# Design review: a minibinder for ribosomal protein bL21c

A phenylalanine on a strand of the large ribosomal subunit protein bL21c was the landmark of this site, with a second phenylalanine next in sequence and a leucine and two arginines nearby. The starting binder was a helical protein of 94 residues.

Target sequence: MLYAIIEASGKQLWIEPGFFYDLNRIEANPGDSIFFERVLLVKNNEEILVGNPCLSRVKVEATVLRHLRAKKVLVYKMKPKKGTRLKQGHRQDLTRIMINSIHINNKVVTK

Starting binder: HLSDLEALDEAIEHYFDVEEPPSEELLRPVLRIAARLARRVSPPDQEAVREMMAAVEREAARPEPDWDRVGQGLNGLLGRLELALLEREAAEAQ

Folding the sequences together gives this model.
Amino acid sequence: MLYAIIEASGKQLWIEPGFFYDLNRIEANPGDSIFFERVLLVKNNEEILVGNPCLSRVKVEATVLRHLRAKKVLVYKMKPKKGTRLKQGHRQDLTRIMINSIHINNKVVTK
Amino acid sequence: HLSDLEALDEAIEHYFDVEEPPSEELLRPVLRIAARLARRVSPPDQEAVREMMAAVEREAARPEPDWDRVGQGLNGLLGRLELALLEREAAEAQ
Repeated sequence: MLYAIIEASGKQLWIEPGFFYDLNRIEANPGDSIFFERVLLVKNNEEILVGNPCLSRVKVEATVLRHLRAKKVLVYKMKPKKGTRLKQGHRQDLTRIMINSIHINNKVVTK
Repeated sequence: HLSDLEALDEAIEHYFDVEEPPSEELLRPVLRIAARLARRVSPPDQEAVREMMAAVEREAARPEPDWDRVGQGLNGLLGRLELALLEREAAEAQ
């Protein structure tokens, strides 16, 4: 079992290689490789590495897949003051990233 | 292409949001869209996607499926397809 907990945009995220996650907008282009360096914890089979607060020799490589917007919150069920006039819904700008690998001491850890 | 990715994304969201146990009926539209997208990726990625789809189908066909594992498999499948299509587009632009 291989996973990490990273800190991005002030939030902590449980991530695993081979999965995608939608994060607050990252200024990068689809296809770009990015690294998350604020890694709080890594579990590698029976071994757990815990940062204080971050693991300085660990980084997580990801690829930017695309930018998207979160779905609108449906407000009609909450009976807005003006009936059918919805506020222009606030949709968070998101970036979908694919987690490629976890690197420890500049070596890729395979799952 | 983009519209099919959005359709797959929506189908997977529906699979996760239902109040009832997941079922083959909920899974079928997901796999149908994934198969359509898979024909548009490179041959190595097609084989990988096919194997991922088969793994999801095998788990769903068990007497007591691990529906969380099926759900994780669907996330991995979507991510792999998105990456493969992105790479295909980058290669064609070169």

All structures and outcomes here were computed, with effects judged at the predicted interface, and none was measured.

Helix 4 of the binder ran from the target's aromatic pair, F19 and F20, past target L65 to the target's P30 and G31. Acidic side chains from helices 1 and 4 met target R66 and R96. Each mutant was compared with the parent sequence, meaning the best design up to that point.

## 1. D9A

Binder D9, on helix 1, formed salt bridges with target R66 and R96. With alanine in its place, predicted binding was far weaker, and the mutant could not be placed reliably on the target. The carboxylate probably helped to hold helix 1 against the arginines, which a methyl group cannot do.

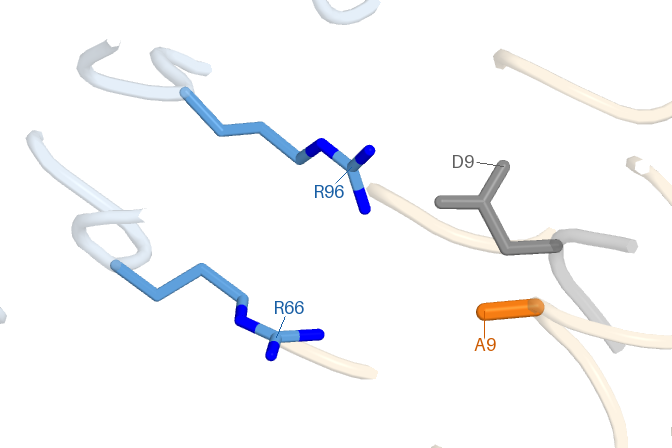
D9A is shown with the old side chain in gray, the new one in orange, and target R66 and R96 in blue. Throughout, dashed lines are the polar contacts of just the one model drawn; some don't hold up in repeat predictions, and the text doesn't count them.

## 2. R80Y

Tyrosine replaced binder R80, a helix 4 residue that only grazed target M98. The calculation strongly disfavored the change and gave no dependable bound arrangement. So light a contact did not explain the loss, although a rigid ring may have fitted less easily than a flexible arginine.

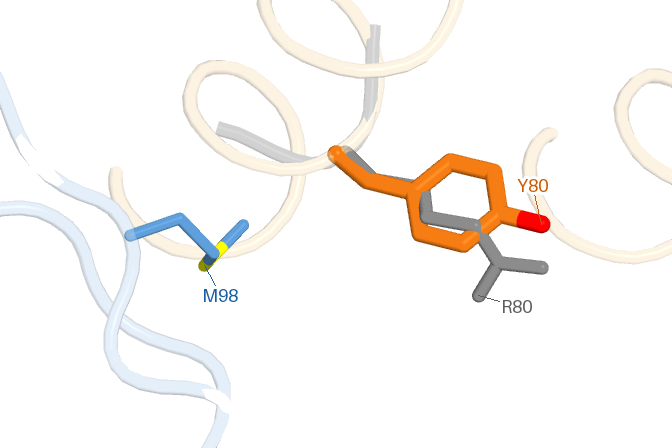
R80Y is shown beside target M98.

## 3. L83F

Binder L83, which rested against target T63 and L65 from helix 4, became phenylalanine. Predicted affinity decreased sharply, and the binder's position became uncertain. Both side chains are hydrophobic, so the ring's size or shape was the likely problem.

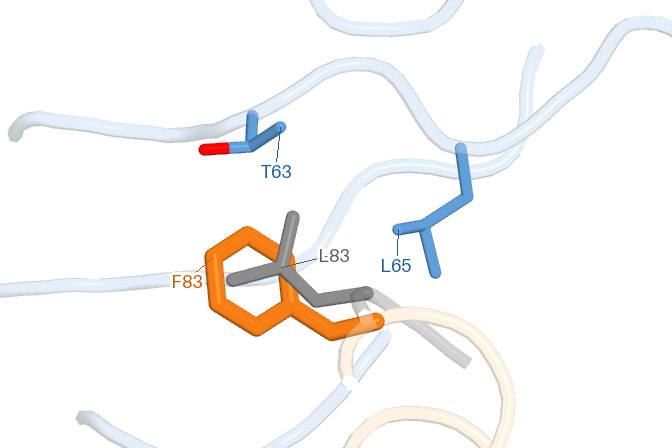
L83F appears with target T63 and L65.

## 4. N75A

On helix 4, binder N75 lay against target F19 and F20 and made a hydrogen bond to the F20 backbone. Changing it to alanine made predicted binding much weaker. No convincing complex emerged, plausibly because alanine gave up both the hydrogen bond and some of the packing.

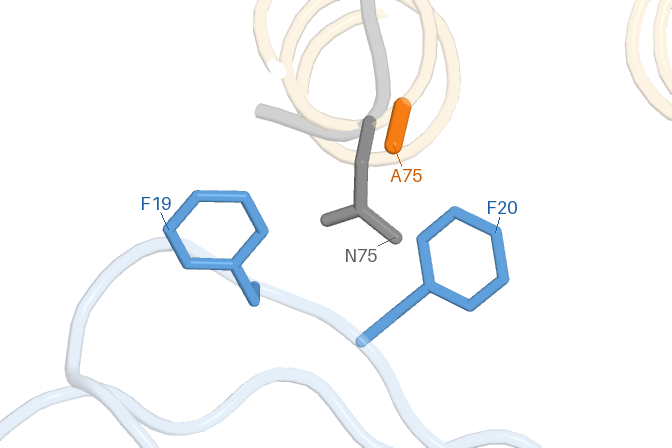
N75A is drawn with target F19 and F20.

## 5. E24V

Valine replaced binder E24, on helix 2, which had no consistent contact with the target. The calculation favored this mutant, and it became the parent sequence. V24 made no lasting contact either, while binder L83 lost its packing against target T63. The contacts did not explain the gain; an indirect effect on the binder's fold or charge was possible.

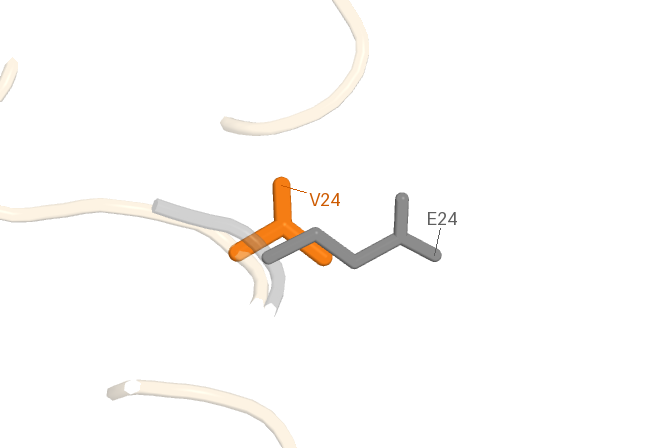
E24V is shown with no target residue near enough to draw.

## 6. G79P

Binder G79, within helix 4 and lightly touching target F20, L65 and M98, was changed to proline. Predicted affinity decreased steeply, with no trustworthy placement of the binder. Proline lacks the backbone NH needed for helical hydrogen bonding, so it probably distorted the main binding helix.

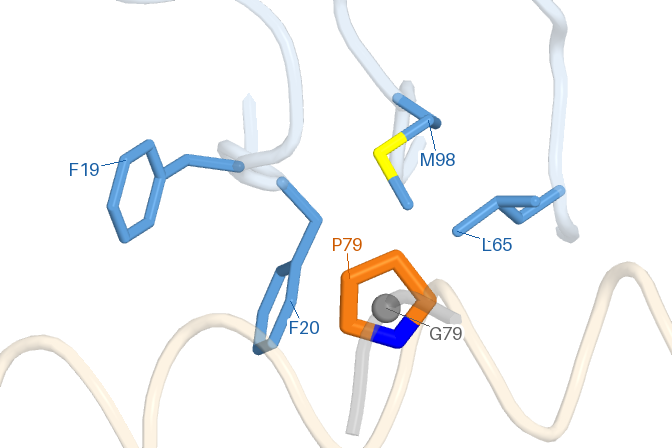
G79P appears among target F19, F20, L65 and M98.

## 7. L83F

Phenylalanine replaced binder L83 in the parent sequence carrying E24V, where the leucine leaned only on target L65. Predicted binding was again far weaker, and the bound arrangement was unresolved. Losing the contact with target T63 had apparently not made room for a ring.

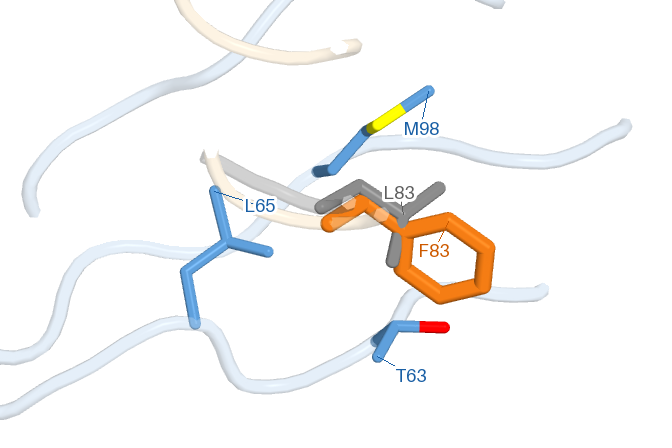
L83F is drawn with target T63, L65 and M98.

## 8. L86A

Farther along helix 4, binder L86 covered target P30, G31 and L65. Trimming it to alanine was heavily disfavored by the calculation, which found no reliable complex. The leucine probably supplied the nonpolar reach needed to secure this end of the helix.

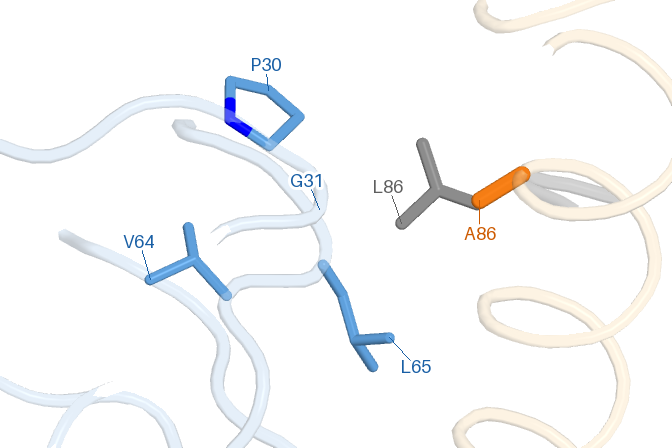
L86A is shown near target P30, G31, V64 and L65.

## 9. L78H

Histidine took the place of binder L78, a helix 4 residue that only brushed target F20 in this parent sequence. A large decrease in predicted affinity followed, and the docking became doubtful. The faint contact hardly accounted for this; a polar ring may have disturbed packing between the binder's own helices.

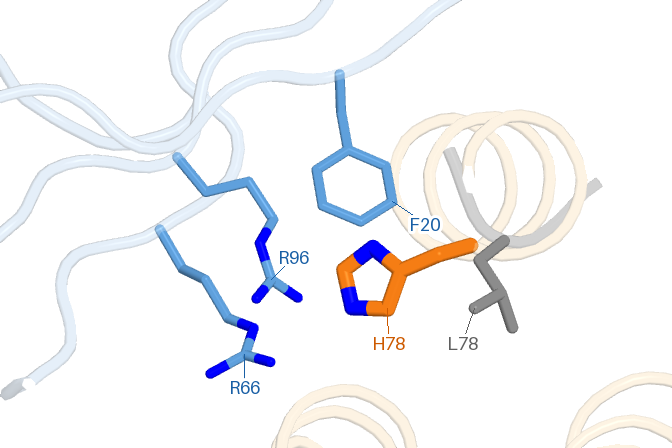
L78H appears with target F20, R66 and R96.

## 10. N75D

Aspartate replaced binder N75, the residue nestled against target F19 and F20 and hydrogen-bonded to the F20 backbone. Predicted binding was much weaker, with no well-defined complex. Aspartate has nearly the shape of asparagine, so the likely causes were the lost hydrogen-bond donor and a new charge beside aromatic rings.

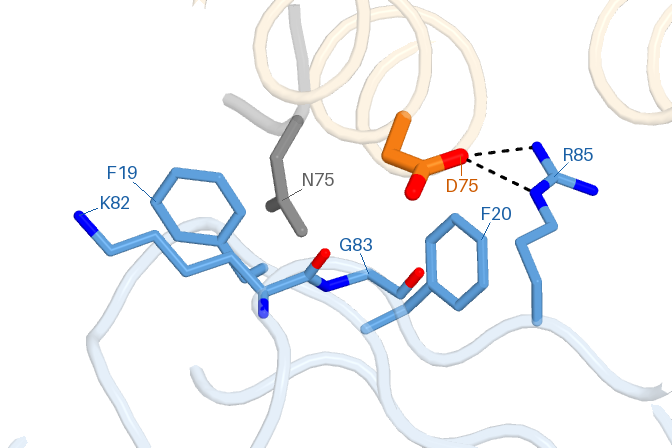
N75D is drawn with target F19, F20, K82, G83 and R85.

## 11. E82A

Binder E82, on helix 4, lay across target L65 and formed salt bridges with target R66 and R96. The alanine mutant was strongly disfavored by the calculation and had no dependable position on the target. As with binder D9, the result suggested that these arginines needed acidic partners, though lost packing may also have mattered.

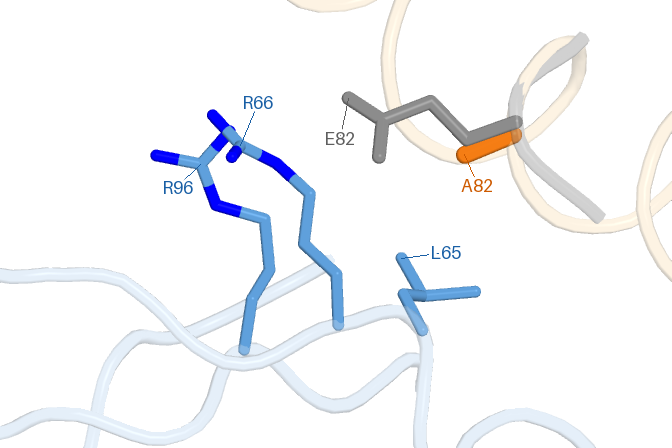
E82A is shown with target L65, R66 and R96.

## 12. Q72R

Arginine replaced binder Q72, which sat against target F19 from helix 4. Predicted affinity increased, and the change joined E24V in the parent sequence. R72 kept the F19 contact and added a salt bridge to target E16, while binder L83 regained target T63. Arginine probably suited the position because its long chain could lie along the ring while its charged tip reached the acid.

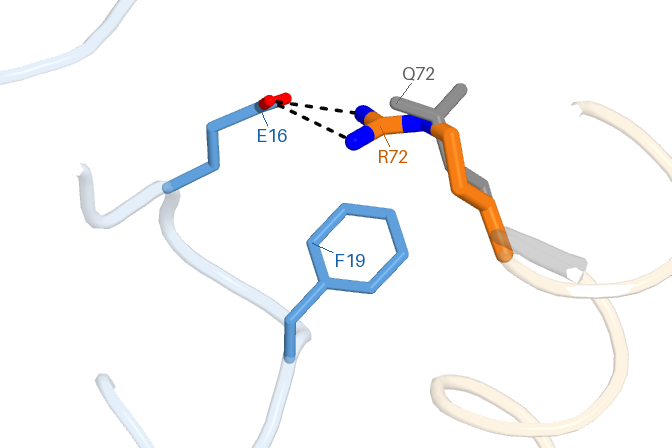
Q72R appears beside target E16 and F19.

## 13. L83Y

Binder L83, in contact with target T63 and L65, was changed to tyrosine. Predicted binding was far weaker, and no credible bound structure resulted. Together with the phenylalanine mutants, this suggested a space that suited leucine but could not accommodate a large aromatic side chain.

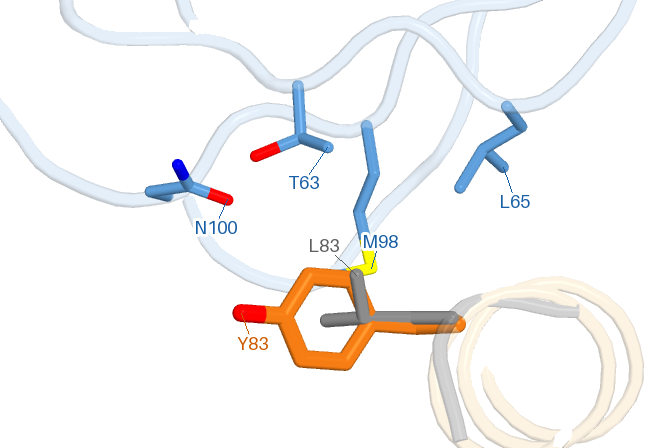
L83Y is drawn with target T63, L65, M98 and N100.

## 14. N75E

Glutamate was substituted for binder N75, which still touched target F19 and F20 and bonded to the F20 backbone. Predicted affinity decreased. E75 stayed against F19 but lost both the packing and the hydrogen bond at F20. All the replacements tried here lacked asparagine's amide, which was probably what the target backbone required.

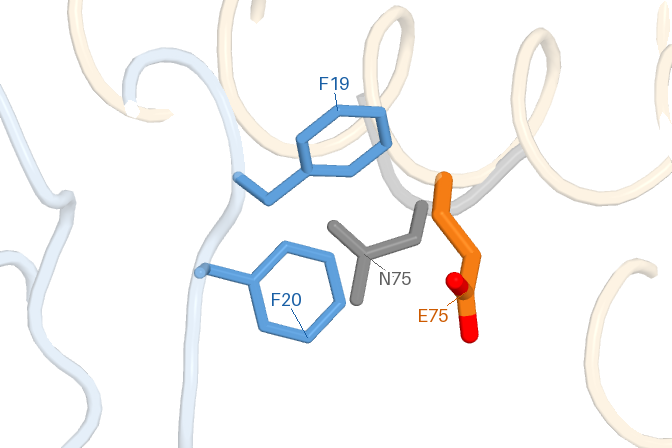
N75E is shown next to target F19 and F20.

## 15. R80Y

Binder R80, still in marginal contact with target M98, became tyrosine in the parent sequence carrying E24V and Q72R. The calculation disfavored it, though less severely than in the starting design. Y80 also just skimmed M98, so the contacts left the loss unexplained. Arginine may have contributed through its charge or its tendency to form helices.

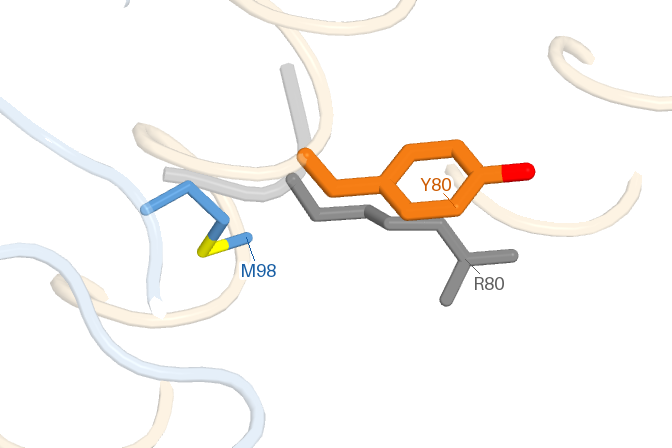
R80Y appears with target M98.

## 16. L8I

Isoleucine replaced binder L8, a helix 1 residue without a persistent target contact. Predicted binding was far stronger, and the change was kept. I8 itself only grazed target R96, but new packing appeared between binder L5 and target R66, binder I12 and target F20, and binder E82 and target R66. Binder D9 lost its salt bridge to target R96, and binder L78 its packing against target F20. Isoleucine branches closer to the backbone than leucine and may have shifted helix 1 into a closer fit.

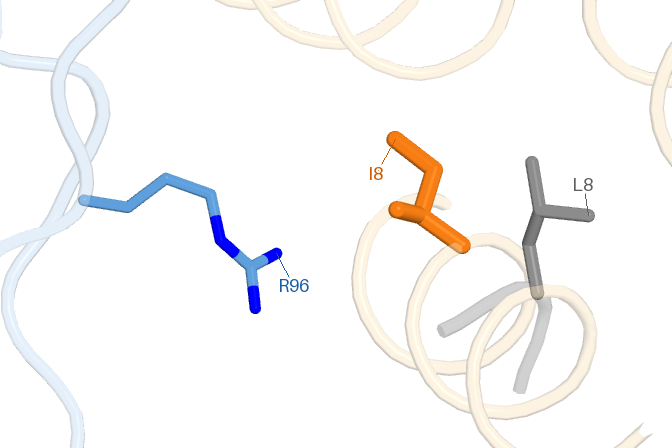
L8I is drawn with target R96.

## The final design and what the target wanted

The best design combined L8I, E24V and Q72R, and its predicted binding was far stronger than that of the start.

Final binder: HLSDLEAIDEAIEHYFDVEEPPSVELLRPVLRIAARLARRVSPPDQEAVREMMAAVEREAARPEPDWDRVGRGLNGLLGRLELALLEREAAEAQ

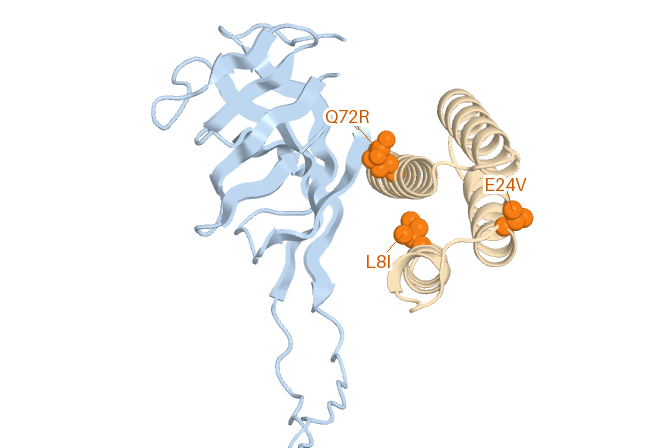
The whole final complex is shown with the target in pale blue, the binder in pale orange, and the side chains that differ from the start as orange spheres.

The final interface was predicted with confidence. It included salt bridges from binder E13 and D17 to target K71, which no mutant tested. Binder R72 still lay against target F19, but its salt bridge to target E16 was not among the final contacts, making that pairing less certain.

The predictions favored an interface carried by helix 4 and supported by helix 1. At the target's F19 and F20, they preferred a neutral amide at binder position 75, able to hydrogen-bond to the backbone, with arginine at 72. The target's R66 and R96 called for acids at binder positions 9 and 82, and the surface around target P30, T63 and L65 for leucines at binder positions 83 and 86. Binder residues with little or no direct contact also mattered: I8, V24, L78 and R80 were each favored over the one alternative examined.

The changes to avoid in the binder, according to the predictions, were alanine at 9, 75, 82 or 86, an acid at 75, histidine at 78, proline at 79, tyrosine at 80, and a large aromatic ring at 83.